A minibinder against Janthinobacterium ExbD

The starting design was a helical minibinder of 94 residues, modelled with its second and third helices lying across the biopolymer transport protein ExbD from an unclassified Janthinobacterium. All structures and binding effects here were computed, and experiments might show something different.

Target sequence, possibly a single domain of the protein: MFTIKAIIKDDVNVQIDGKNFTSRQEIVNKLSNLLKNYPDAALHIEADSNVYFRAIGNIIYASQQVGVPKKNISITTPEGSIFK

Starting binder: SKEEEEAKKLKEELEKEFEEFIAKNLSPKAKAFLKRMKEIVMEIANFLVKLIKKAAAKGDEESAKRALKLLKGAVEFVREEKKDSPALEKLLNQ

Folding the sequences together gives this model.
Amino acid sequence: MFTIKAIIKDDVNVQIDGKNFTSRQEIVNKLSNLLKNYPDAALHIEADSNVYFRAIGNIIYASQQVGVPKKNISITTPEGSIFK
Amino acid sequence: SKEEEEAKKLKEELEKEFEEFIAKNLSPKAKAFLKRMKEIVMEIANFLVKLIKKAAAKGDEESAKRALKLLKGAVEFVREEKKDSPALEKLLNQ
């Protein structure tokens, strides 16, 4: 199973495949292209300890717009994992 | 603790903001999207409340405040999205 890794280290940037995306539409476009090749891809989000919610909200919002099911989403922080 | 009480209040506020957003005059597609978002974000909020309780039990105020910051941010995120609900409709119907 292919895993899309999203790294969040601040309140603005979502990093996927080594590139930073700052807008929800950019994230939607990136996820849509990956899902064309890997329709059942998992989305793994790594959030730093000292982030605010906006970037997290943007990646989750985009994931639901493109159709990544909740069961395929995982979120890890230094304090623990949320969904798995 | 002070953080635990505030977290409980913020979680209730977060759910209220989602319910108000879903109750707006939105398309069925937008309502379905918001229900999926609510499910995910409320589960994150539950995790953050648990983290705050655990941090408070250990006297780890810094960890409790970080988790509280995220919970406050979630409320603000939903509130801002609710203010611009026509933008949500536009994005979902493209």

In helix 2, binder F33, M37, I40, V41 and I44 covered a surface that included target F53, I60, Y61, Q64, I75 and F83, while binder F47 reached the target loop at G80 to I82. Helix 3 laid binder L70, A74 and F77 around target F53, and helix 4 put binder L88 against target Y61. Salt bridges tied the binder to target R24, K70 and E79. Each mutant was made from the running best, initially this design, and compared with it.

Mutant 1. K69R replaced a lysine in binder helix 3 that lay against target Y52. With it in place, the target was predicted to be engaged about as well as by the running best. The arginine kept that contact, probably because both long, positive side chains can rest on an aromatic ring. It was not carried forward.

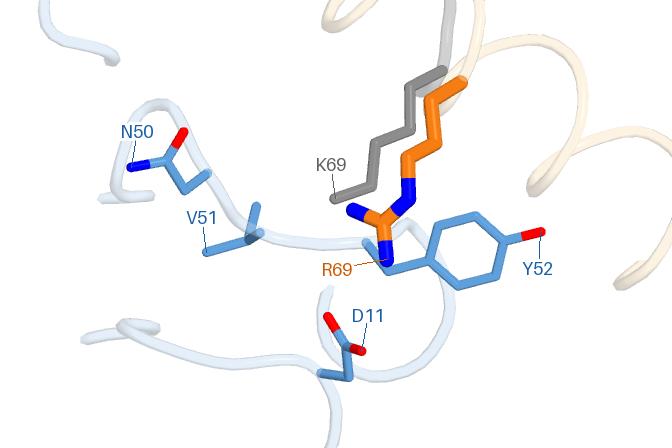
Binder K69R near target N50, V51 and Y52, with the old side chain gray, the new one orange and target residues blue. Here and below, any dashes link polar atoms that lie close in one sampled model; the text follows the consensus of the predictions, so the two can differ.

Mutant 2. K72S and F77V both fell in helix 3, where binder K72 grazed target Y52 and binder F77 packed against target F53, G57 and Y61. Predicted affinity fell, and the pair was dropped. The serine still grazed Y52, while the valine touched target F53 and R54 but no longer reached G57 or Y61. Binder E80 gained a salt bridge to target R54. Losing the broad ring is a plausible cause, although neither replacement was tried alone.

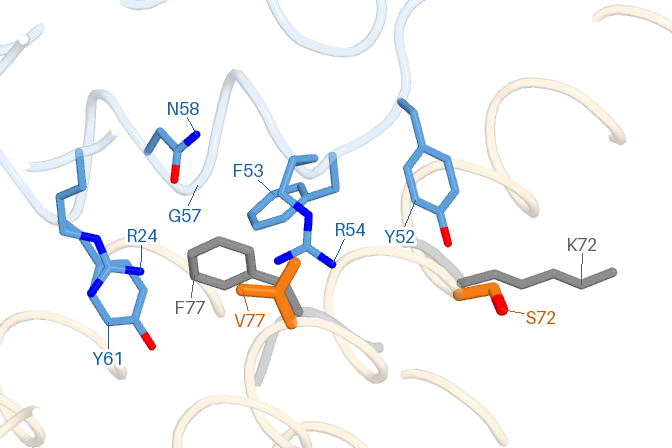
Binder F77V and K72S with target Y52, F53, R54, G57 and Y61.

Mutant 3. E43D shortened a glutamate in binder helix 2 that formed a salt bridge with target K70 and leaned on target F83. The mutant showed predicted parity with the running best and was not kept. Aspartate preserved both interactions, suggesting that the flexible lysine could accommodate a shorter acid.

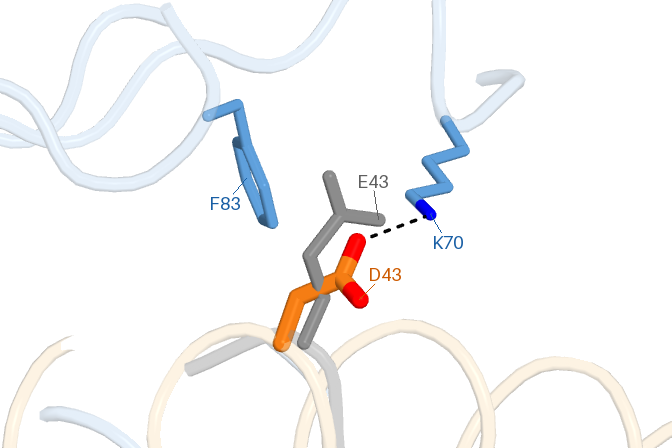
Binder E43D beside target K70 and F83.

Mutant 4. G73Y put a large ring on binder helix 3, where glycine had lightly touched target Y52 and F53. The computed verdict was much worse binding, and the replacement was rejected. The tyrosine only brushed F53. Binder K69 and L70 came off target Y52, L70 picked up target N50, and binder E76 lost its hydrogen bond to Y52. There was apparently too little room for the ring without disturbing the neighbouring packing.

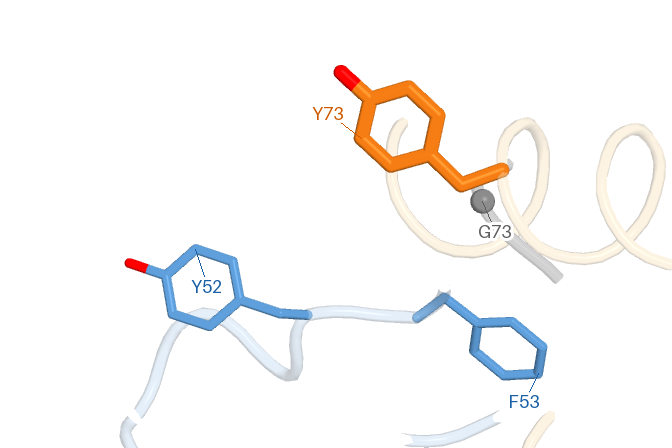
Binder G73Y next to target Y52 and F53.

Mutant 5. R36Q and E81K altered two charged binder residues. R36, in helix 2, hydrogen-bonded to target Q64, including its backbone, and E81, in helix 3, paired with target R24 and lay on target Y61. The target was engaged about equally well in the prediction, so neither was retained. The glutamine barely reached Q64, and the lysine kept only the Y61 contact. New contacts, from binder E80 to target R54 and binder L91 to target R24, may have compensated, or the lost bonds may have been worth little.

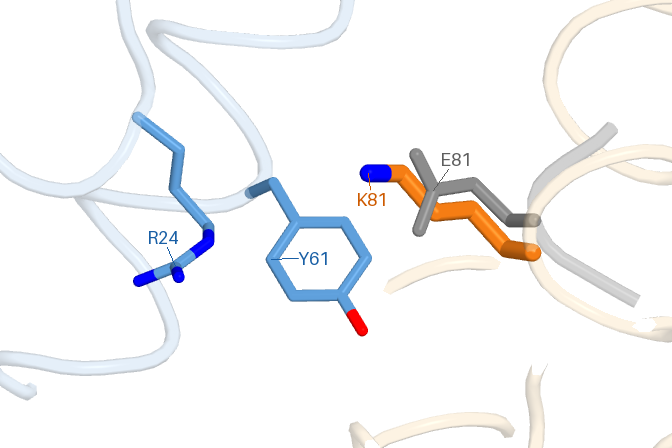
Binder E81K with target R24 and Y61.

Mutant 6. E43W and A74V enlarged binder E43, which met target K70 and F83, and binder A74, which sat on target F53 from helix 3. Predicted affinity fell steeply, and both were discarded. The tryptophan lay against target K70, I82 and F83 without a salt bridge, and the valine stayed on F53. Binder V41 lost target F53, binder L70 lost target V51, and binder R36 lost a hydrogen bond to target Q64, though binder L92 gained target Q65. Such scattered changes suggest that added bulk shifted the fit, but either replacement could have been responsible.

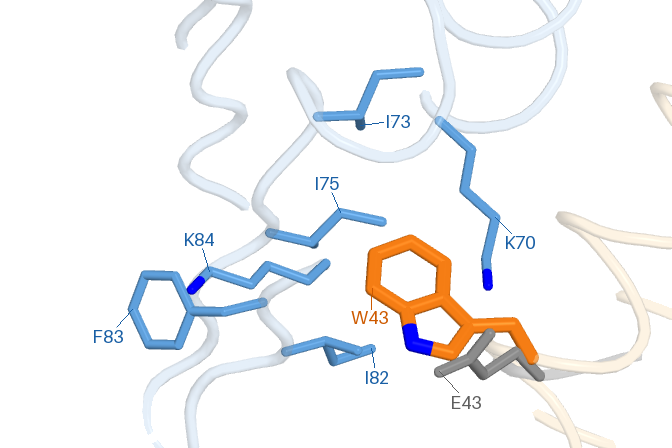
Binder E43W among target K70, I75, I82 and F83.

Mutant 7. K69E reversed the charge of the binder lysine resting on target Y52. The result was computed parity with the running best, which stayed unchanged. The glutamate made no lasting contact with the target. Taken with K69R, this implied that position 69 contributed little.

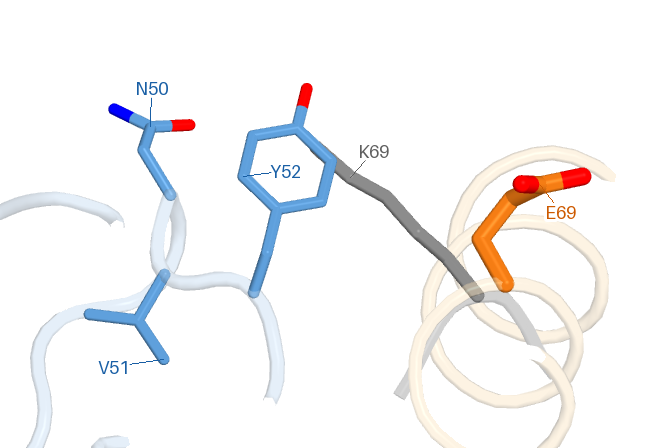
Binder K69E near target N50, V51 and Y52.

Mutant 8. E39W and V41I both lay in helix 2, where binder E39 formed a salt bridge with target K70 and binder V41 touched target F53. The predicted verdict was steady binding, and neither was adopted. The tryptophan packed against target K70 and F83, and the isoleucine remained on F53. Both binder E39's and E43's salt bridges to K70 disappeared, so either they mattered little or the new packing offset their loss.

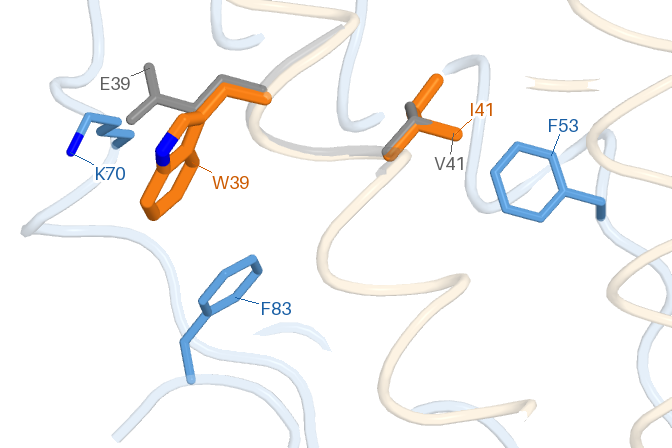
Binder E39W and V41I with target F53, K70 and F83.

Mutant 9. G73N gave a modest polar side chain to the binder glycine beside target Y52 and F53. With it, the target was predicted to be engaged less well, and glycine stayed. The asparagine only skimmed both rings, and binder E76 again lost its hydrogen bond to Y52. Asparagine cost less than tyrosine had, consistent with a tight space that penalized increasing size.

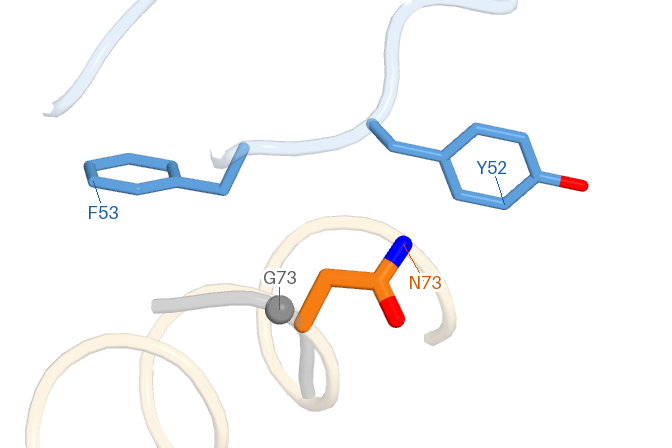
Binder G73N next to target Y52 and F53.

Mutant 10. L70I changed the branching of a binder leucine in helix 3 that packed against target V51, Y52 and F53. Affinity held steady in the model, and the leucine was retained. The isoleucine made only glancing contact with target S49, V51 and F53, so snug packing here seemed dispensable.

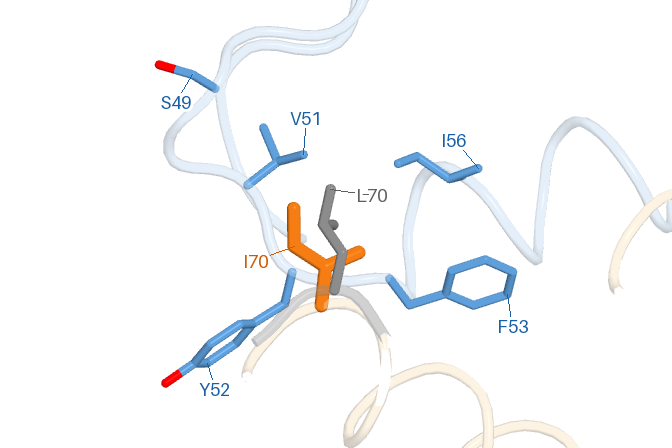
Binder L70I among target S49, V51, Y52, F53 and I56.

Mutant 11. E39Q and E81D neutralized the binder glutamate paired with target K70 and shortened the one that met target R24 and Y61. The mutant showed no predicted gain or loss and was set aside. The glutamine touched K70 without a salt bridge, while the aspartate kept the old contacts and added a hydrogen bond to Y61. Binder F77 also reached target R54, and binder L91 made a backbone hydrogen bond with target Q65. Such polar bonds may yield little because water competes for the same groups.

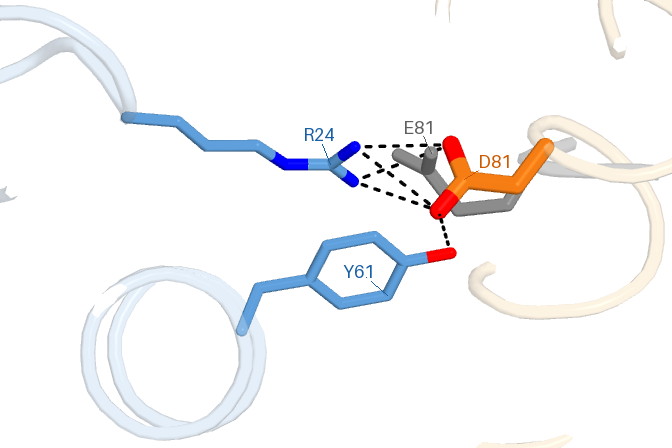
Binder E81D with target R24 and Y61.

Mutant 12. F33I removed a ring from binder helix 2 that rested on target Y61, Q64 and Q65. The computed verdict was no real change, and phenylalanine stayed. Isoleucine covered the same residues, with small rearrangements at binder R36, M37 and F77. A branched hydrophobic side chain apparently served as well as an aromatic one.

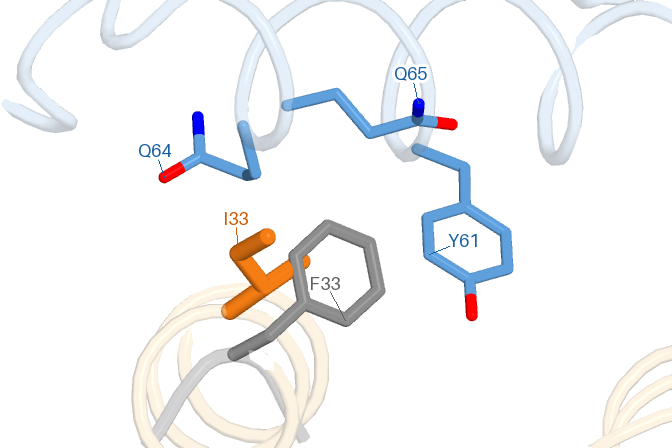
Binder F33I against target Y61, Q64 and Q65.

Mutant 13. F47W and L91E changed opposite ends of the interface. Binder F47 lay on target G80, S81 and I82, while binder L91, in helix 4, only grazed target Q25 and Q65. With both in place, the target was predicted to be engaged better, and this mutant became the running best. The tryptophan extended the packing to target T77 and E79 and hydrogen-bonded to the backbone of S81. The glutamate lightly touched target R24, Y61 and Q65, and binder E39 lost its salt bridge to target K70. Tryptophan's wider ring and NH donor plausibly suit a loop with accessible backbone, but the pair was never separated, so the credit stayed shared.

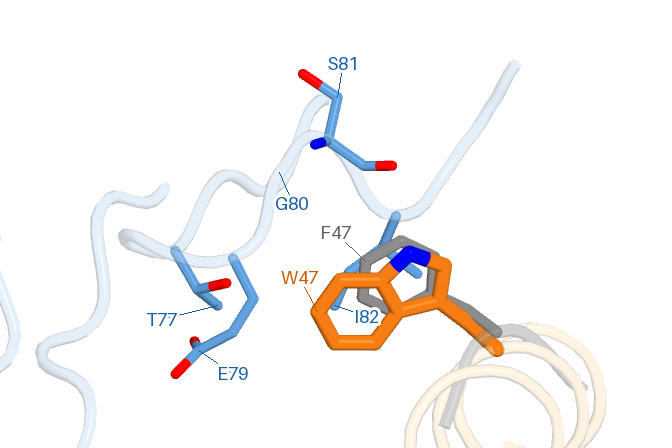
Binder F47W along target T77, E79, G80, S81 and I82.

Mutant 14. K24M replaced a lysine in a binder loop that had no stable contact with the target. Predicted affinity held level, and the replacement was not kept. Methionine made no stable contact either, as would be expected away from the interface.

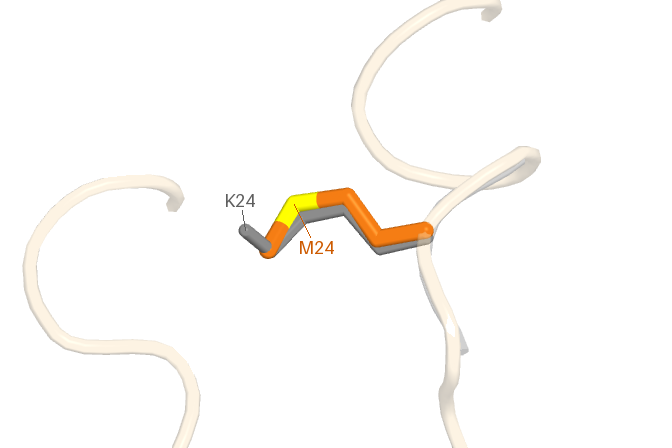
Binder K24M, with no target residue near enough to be drawn.

Mutant 15. F33L and L70I changed binder F33, on target Y61, Q64 and Q65, and binder L70, on target V51, Y52 and F53. The mutant showed modelled parity with the running best and was not pursued. The leucine kept Y61 and Q64, while the isoleucine just brushed V51 and F53. Binder F77 and E81 came off target Y61, and binder R36 gained packing against target Q64. Binder E76 also lost its hydrogen bond to target Y52, suggesting that this loss alone did not explain the results at binder position 73.

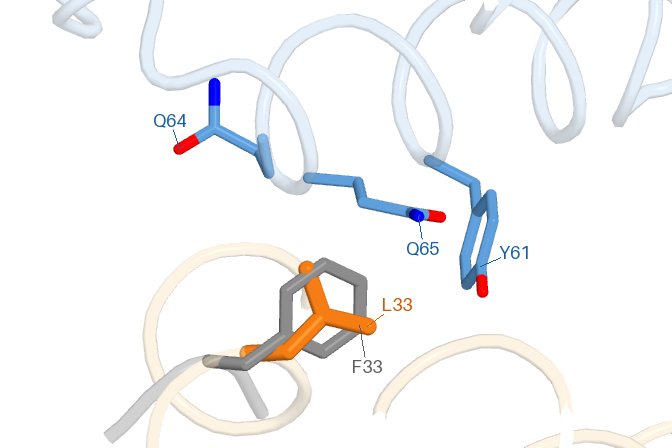
Binder F33L against target Y61, Q64 and Q65.

Mutant 16. F77W enlarged the binder ring lying across target F53, G57 and Y61. The predicted verdict was steady binding, and phenylalanine remained. Tryptophan covered the same residues, binder L70 traded target V51 for I56, and binder E91 gained a backbone hydrogen bond with target Q65. Alongside the valine of mutant 2, this suggested that a large ring suited the site but extra size added nothing.

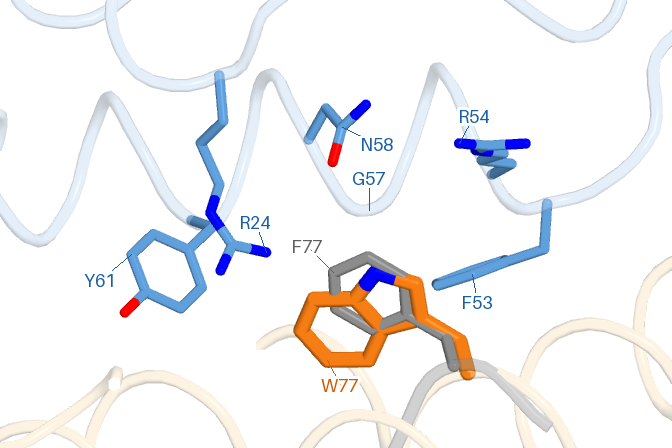
Binder F77W with target F53, R54, G57, N58 and Y61.

Mutant 17. E81L made nonpolar the binder residue that formed a salt bridge with target R24 and packed against target Y61. The target was predicted to be engaged better, and this mutant became the running best. Leucine kept the Y61 contact without the salt bridge, and binder F77 came off Y61. The tyrosine ring probably favored a hydrophobic neighbour that was easier to strip of water. That fits the lack of gain with lysine or aspartate, although both came with other replacements and before L91E.

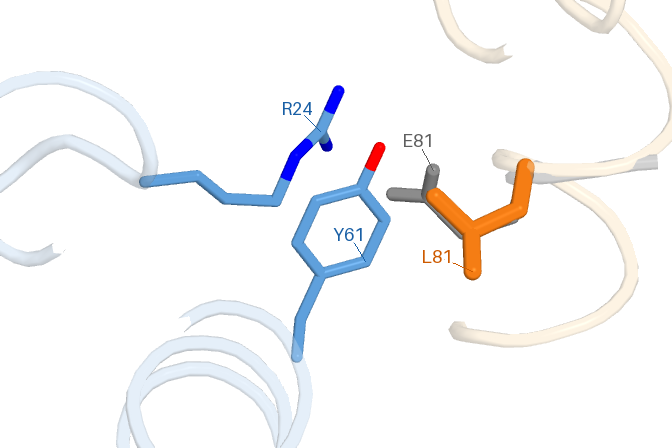
Binder E81L with target R24 and Y61.

Mutant 18. K69R and L92I were conservative replacements at binder K69, on target Y52, and binder L92, which now touched target Q65 from helix 4. Computed affinity held steady, and neither was carried forward. Both contacts persisted, and binder W47 added packing against target S81. The similar side chains were presumably interchangeable.

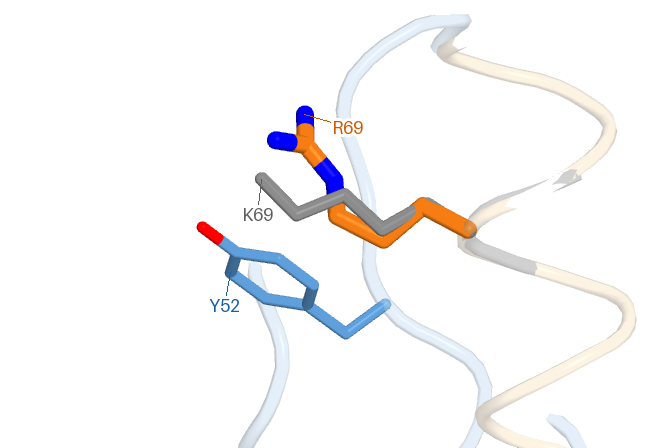
Binder K69R beside target Y52.

The best design overall was mutant 17, which carried F47W, E81L and L91E and was predicted to bind better than the starting design.

Final binder: SKEEEEAKKLKEELEKEFEEFIAKNLSPKAKAFLKRMKEIVMEIANWLVKLIKKAAAKGDEESAKRALKLLKGAVEFVRELKKDSPALEKELNQ

Its interface was modelled with confidence. Binder E91 formed a salt bridge with target R24, the former partner of binder E81, and hydrogen-bonded with target Y61 and Q65. Binder E80 paired with target R54.

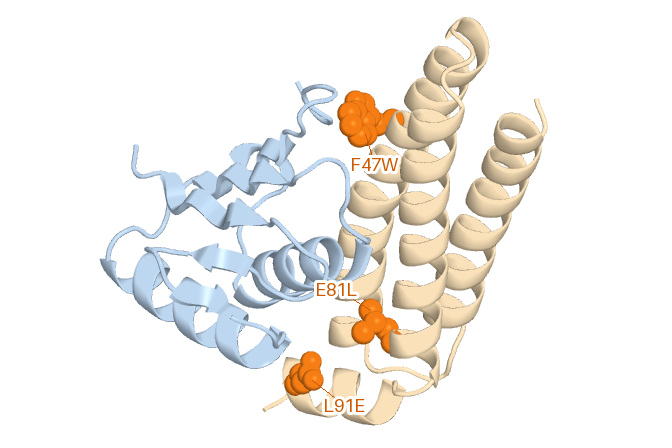
The whole final complex, with the target pale blue, the binder pale orange and side chains that differ from the start shown as orange spheres.

For this target, the predictions favored broad hydrophobic coverage. Binder M37, I40 and I44, never varied, formed the middle of the interface over target F53, I60, Y61, I75 and F83. Around them, the preferred binder had an aromatic ring at 77 against target F53 and G57, and leucine at 81 against target Y61. Tryptophan at binder 47, on the target loop from T77 to I82, was favored in combination with glutamate at binder 91, near target R24. Binder positions 33 and 70 accepted the similar hydrophobic residues tried, 69 accepted either charge, and the salt bridges to target R24 and K70 could be given up in some mutants without a predicted cost.

The predictions argued most clearly for keeping glycine at binder 73, close to target Y52 and F53. They also went strongly against enlarging binder 43 and 74 together, and against shrinking binder 72 and 77 together.